The target is a bacterial lipoprotein.

Target sequence: MRVISFLTLPLVLAACSPSSPPAGDALFSTLSDLCGQAFEGRVVSDDPRDADWASEILTLHVRECTPGQLRMPMHVGDNRSRTFVLSRVAGGLEFKHEHRHEDGIEDVLSQYGGTTVATPTESHAEFPADQFTRVLFDREGIAVSMQNVWSITLTDTTFTYALDRPGRHFEAEFDLTEPVDAPPPPWGAG

Starting nanobody (VHH), numbered sequentially along the chain: QVQLVETGGGLVQAGGSLRLSCAASGSISRVNEMGWFRQAPGKEREFVATIYTGSGKRYYADSVKGRFTISRDNGKNMVYLQMHSLKPEDTAIYYCAAFELVRGIPGLETDYWGQGTQVTVSS

All structures and binding effects here are computed estimates that only experiments could confirm.

Which direction does predicted binding move with T50I, in the binder's CDR2?

Result: Nowhere; it stays about flat. The binder's Thr50 has no consistent contact with the target, whereas isoleucine rests against the target's loop residue Pro48. A nonpolar side chain is a reasonable partner for a proline ring, but this contact brings no clear gain. The starting design remains the parent, the best design so far and the base for the next edit.

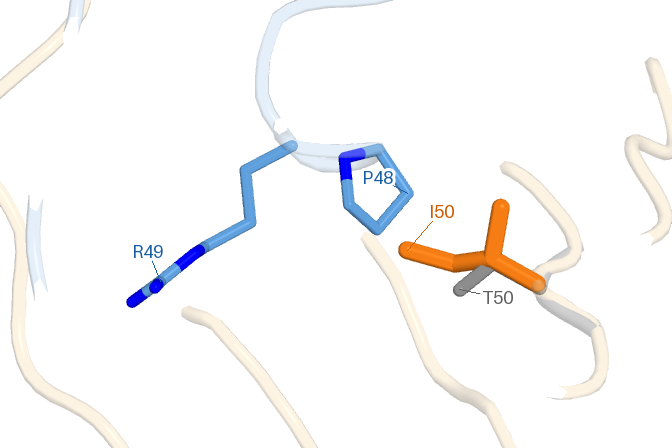
T50I near target Pro48 and Arg49, with the old binder overlaid on the new pose, the old side chain gray, the new one orange and target residues blue. In every panel, a dashed line is a polar contact in that particular model; the discussion ignores those that don't recur across predictions.

Which direction does the computed affinity move with R103K, in CDR3?

Result: It stays roughly put. The binder's Arg103 forms a salt bridge with target Asp107 and lies against both that residue and Leu109. Lysine keeps the positive charge and the bridge but lets go of Leu109, which suggests that this contact is dispensable. The parent is unchanged.

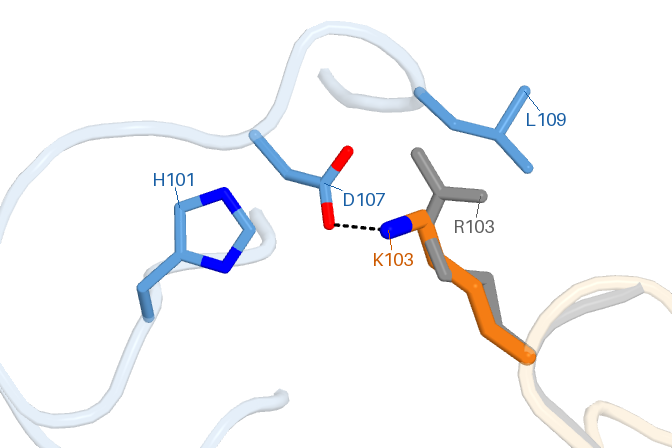
R103K with target His101, Asp107 and Leu109.

After D111S, in CDR3, is the binder predicted to bind more or less avidly?

Result: Apparently neither. The binder's Asp111 only grazes target Gly141, Ala143 and Val144, and serine brushes Gly141 alone. The aspartate has no charged partner in this design, which may be why removing its charge costs little. The edit is not kept.

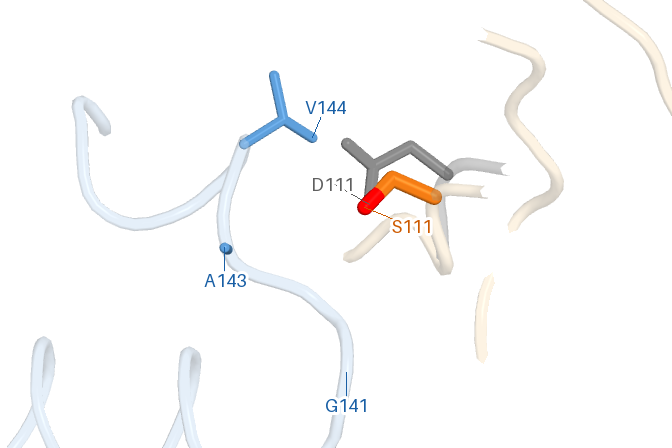
D111S with target Gly141, Ala143 and Val144.

Would I105V, in CDR3, be considered an affinity-maturing change?

Result: No, predicted affinity stays about level. The binder's Ile105 sits against His99 on a target strand. Valine, one carbon smaller, makes only glancing contact with target Arg82, His99 and Tyr112. Since loosening the fit matters so little, isoleucine probably contributes little at this rather polar spot. The parent stands.

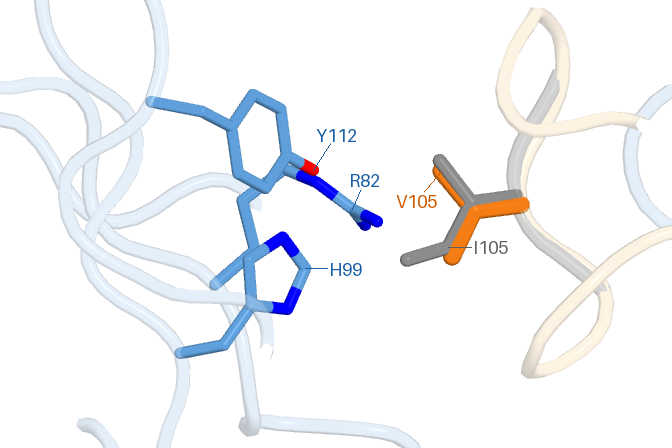
I105V with target Arg82, His99 and Tyr112.

What would you expect if G107Y were applied to the binder's CDR3?

Result: Expect weaker binding, likely. The backbone of the binder's Gly107 hydrogen-bonds to target Ser145, Asn148 and Arg165. The tyrosine variant cannot be placed reliably on the target, so its contacts are uncertain. Glycine permits close approach and unusual backbone angles, and a bulky ring plausibly interferes with one or both. Gly107 stays.

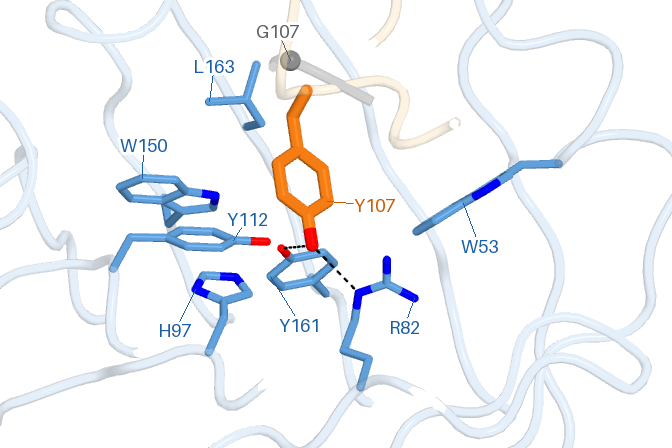
G107Y with target Trp53, Arg82, His97, Tyr112, Trp150, Tyr161 and Leu163.

Which direction does modelled binding move with V102T, in CDR3?

Result: Neither up nor down to any real extent. The binder's Val102 nestles against target Leu109 and Ile142, and threonine, with nearly the same shape, keeps both contacts. Elsewhere, the binder's Tyr59 picks up target Pro48. This hydrophobic patch seems to tolerate a hydroxyl without rewarding it, and the parent keeps valine.

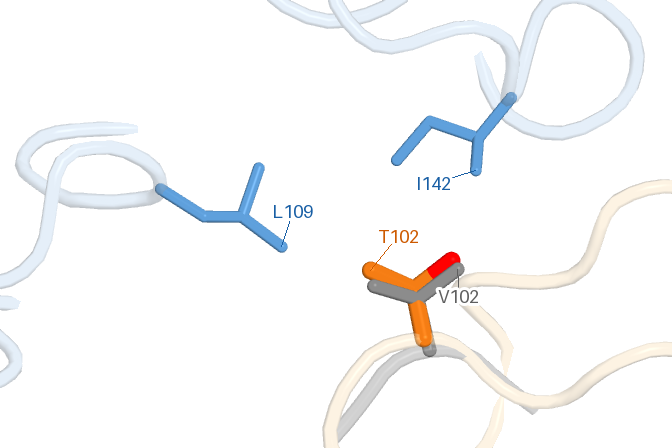
V102T with target Leu109 and Ile142.

Which direction does the predicted affinity move with N32S, in CDR1?

Result: Nowhere; it holds about steady. The binder's Asn32 just skims target Arg49, and the shorter serine has no lasting contact at all. There appears to be little to lose at this fringe of the interface. The edit is set aside.

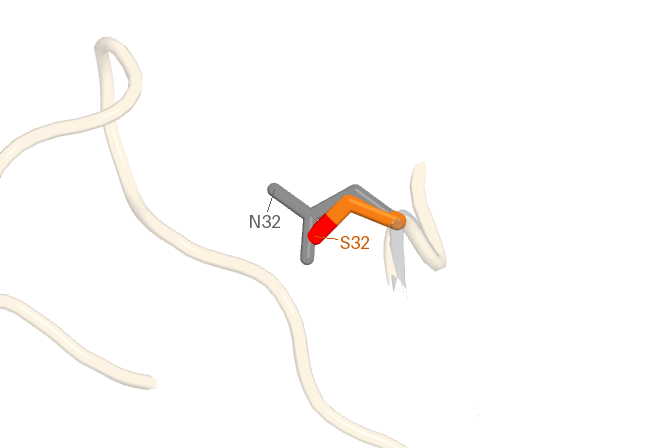
N32S, with the old binder overlaid on the new pose and no target residue near enough to draw.

After K57R, in CDR2, does the binder bind more or less avidly in the model?

Result: Binding looks essentially unchanged. Neither lysine nor arginine at binder position 57 engages the target consistently, so exchanging one positive side chain for another has little to act on. The starting design is still the parent.

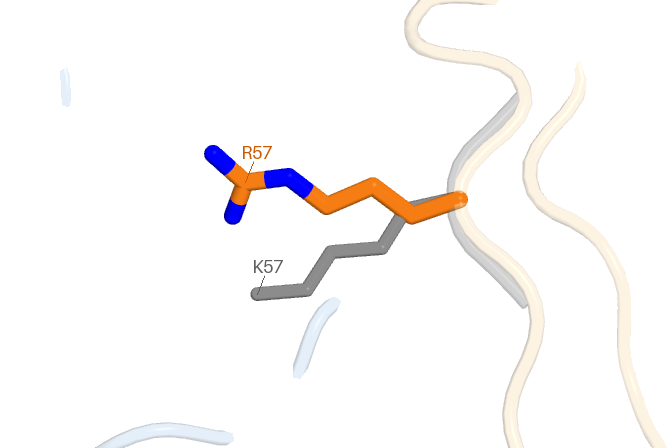
K57R, with the old binder overlaid on the new pose and no target residue within drawing range.

Would I105R, in CDR3, count as an affinity-maturing change?

Result: Yes, it matures predicted affinity by a large margin. Where isoleucine simply leans on target His99, arginine keeps that contact, hydrogen-bonds to His99 and to the backbone of target Leu109, and forms a salt bridge with target Asp107. Its reach and its several hydrogen-bond donors seem to suit this polar site, which neither isoleucine nor valine can exploit. These gains apparently outweigh the nearness of the target's like-charged Arg82.

The surrounding contacts shift too. The binder's Arg103 gives up Asp107, and its Glu33 no longer lies against target Arg49. Meanwhile, binder Thr50 meets target Pro48, the backbone of binder Gly104 bonds to target Arg82, and binder Asp111 forms a salt bridge with Arg49. This variant becomes the parent.

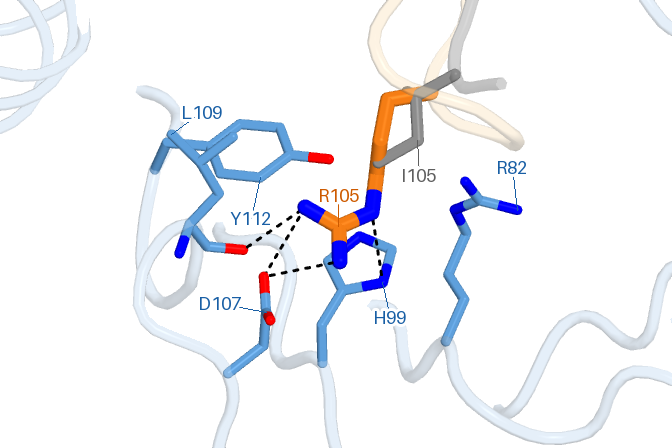
I105R with target Arg82, His99, Asp107, Leu109 and Tyr112.

What would you expect from T110A, in CDR3 of this new parent?

Result: Expect binding to weaken, probably. The binder's Thr110 hydrogen-bonds to the backbone of target Gly141. Alanine has no hydroxyl and only brushes Gly141 and Ile142. Binder Phe47 and Thr50 also lose target Pro48, and Tyr59 loses target Ala51, although binder Tyr52 gains Pro48 and Glu33 gains contact and a salt bridge with target Arg49. The missing hydrogen bond may help hold the loop in place. Thr110 is retained.

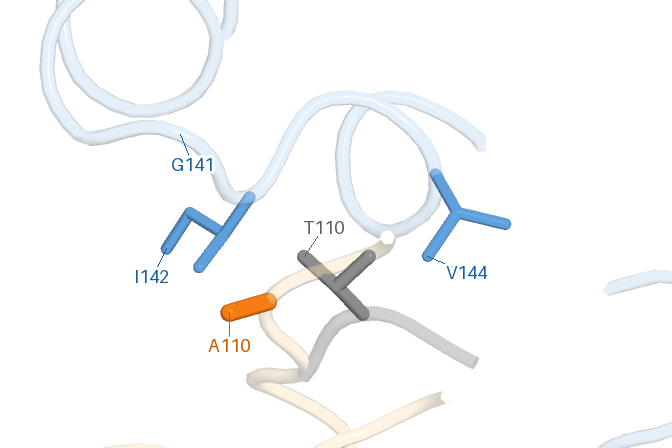
T110A with target Gly141, Ile142 and Val144.

Which direction does computed binding move with P106L, in CDR3?

Result: Downward. Proline and leucine at binder position 106 both sit against the target's aromatic Trp53 and Phe170. The binder's Arg105 even gains target Tyr112 and is no longer close to Arg82, so the contacts do not explain the decline. One possibility is that proline's ring stiffens the loop in a useful shape. The parent keeps Pro106.

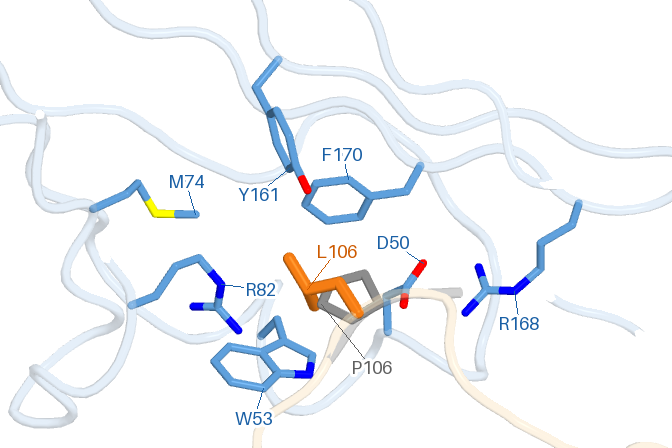
P106L with target Asp50, Trp53, Met74, Arg82, Tyr161, Arg168 and Phe170.

Which direction does the modelled affinity move with L108F, in CDR3?

Result: It falls. The binder's Leu108 fits against target Tyr112, Phe137 and Ile142. Phenylalanine keeps these and adds target Leu109, while binder Arg105 and Glu109 gain contact with target Leu109 and Arg49, respectively. However, two backbone hydrogen bonds disappear, from binder Gly107 to target Asn148 and from binder Glu109 to target Ser145. The larger ring may nudge the loop out of position, at a cost the extra contacts cannot repay. Leu108 stays.

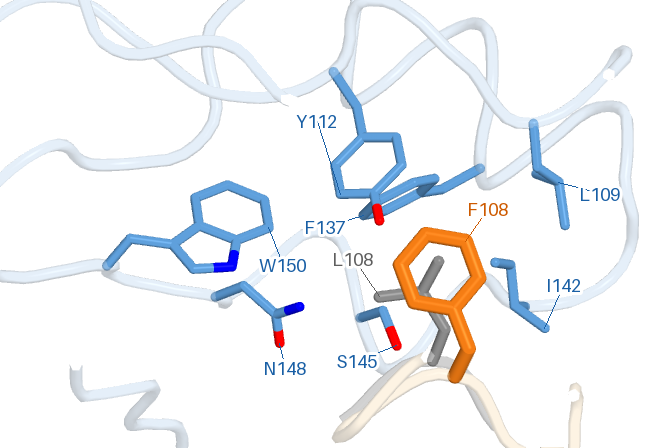
L108F with target Leu109, Tyr112, Phe137, Ile142, Ser145, Asn148 and Trp150.

After D111E, in CDR3, is the binder expected to bind more or less avidly?

Result: More avidly, it seems. In this parent, the binder's Asp111 has a salt bridge with target Arg49. Glutamate keeps it, adds another with target Arg165 and settles against Val144, while binder Glu33 regains contact with Arg49. One extra methylene evidently lets the acid reach both arginines. The earlier indifference to serine was seen before I105R, when position 111 had no salt bridge to lose. D111E is carried forward.

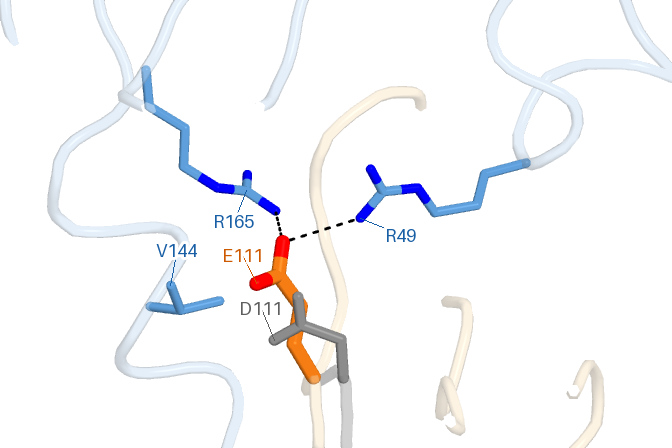
D111E with target Arg49, Val144 and Arg165.

Would T50V, in CDR2, be considered affinity-maturing?

Result: No, it erodes predicted affinity. Threonine and valine at binder position 50 both touch target Pro48, so the contacts offer no explanation. Isoleucine was neutral here in the starting design, and neither nonpolar replacement has brought a benefit. The parent keeps Thr50.

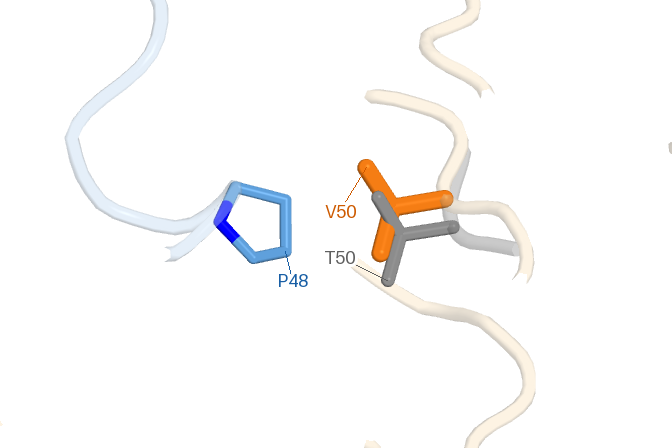
T50V with target Pro48.

What would you expect if E33M were applied to the binder's CDR1?

Result: Expect stronger binding, probably. The binder's Glu33 forms a salt bridge with target Arg49 in the starting design, but in the current parent it only rests against that residue. Methionine keeps the contact and adds target Pro48. With binder Glu109 and Glu111 already pairing with Arg49, a flexible nonpolar chain may serve better than another acid. This variant becomes the parent.

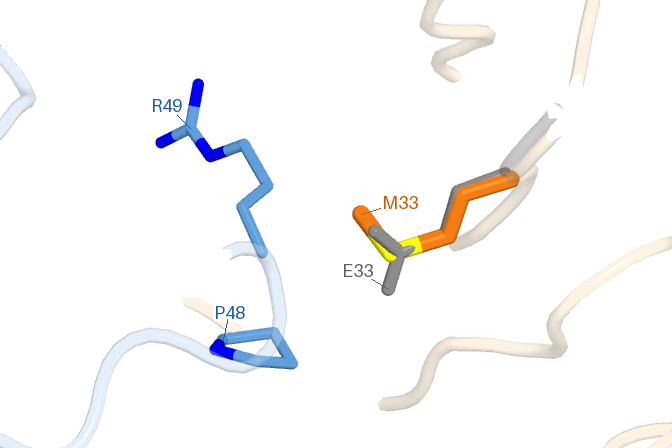
E33M with target Pro48 and Arg49.

Which direction does predicted binding move with E109Y, in CDR3?

Result: Steeply downward. The binder's Glu109 forms salt bridges with target Arg49, Arg165 and Arg168, and its backbone bonds to Ser145. Tyrosine hydrogen-bonds to the same arginines and lies against Arg49 and Arg168, but it offers no negative charge and loses the Ser145 bond. Binder Glu111 also loses both its salt bridges, and binder Gly107 loses its bond to target Asn148. Neutral hydrogen bonds seem a poor substitute for an acid in so positive a site. The edit is dropped.

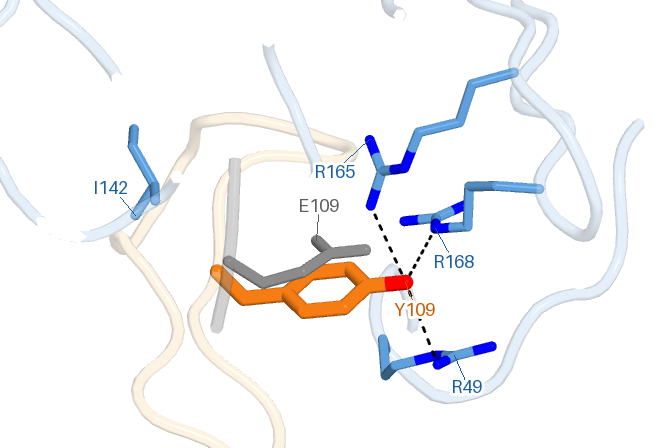
E109Y with target Arg49, Ile142, Arg165 and Arg168.

The best design overall carries I105R, D111E and E33M. Its interface is modelled with confidence, and it is predicted to bind far better than the starting design.

Final sequence: QVQLVETGGGLVQAGGSLRLSCAASGSISRVNMMGWFRQAPGKEREFVATIYTGSGKRYYADSVKGRFTISRDNGKNMVYLQMHSLKPEDTAIYYCAAFELVRGRPGLETEYWGQGTQVTVSS

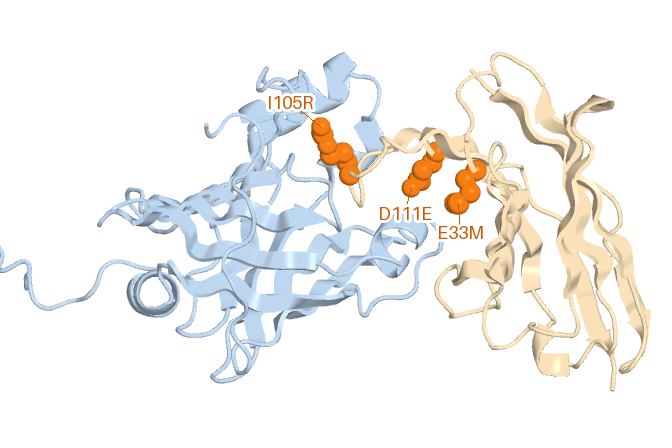
The final complex, with the target pale blue, the binder pale orange and side chains that differ from the start as orange spheres.

For this target, the predictions favor an interface carried mainly by CDR3, with charges matched to their surroundings. Binder position 105 wants a long, positive hydrogen-bond donor, here arginine, to reach target His99, Asp107 and the Leu109 backbone. Positions 109 and 111 want glutamates facing the target's arginines: both engage Arg49 and Arg165, and Glu109 also reaches Arg168.

Within the same loop, the predictions favor proline at 106 against target Trp53 and Phe170, glycine at 107 with its backbone hydrogen bonds, leucine at 108 against target Tyr112, Phe137 and Ile142, and threonine at 110 bonded to target Gly141. Outside CDR3, they favor methionine at 33 beside target Pro48 and Arg49, and keeping threonine at 50. Conservative edits at binder positions 32, 57, 102 and 103 make little computed difference in the starting design.

The changes to avoid are extra bulk at 106 through 108, removal of the hydroxyl at 110 and, above all, a neutral aromatic in place of the acid at 109. Added contact is unlikely to pay when it costs the loop its backbone hydrogen bonds or salt bridges.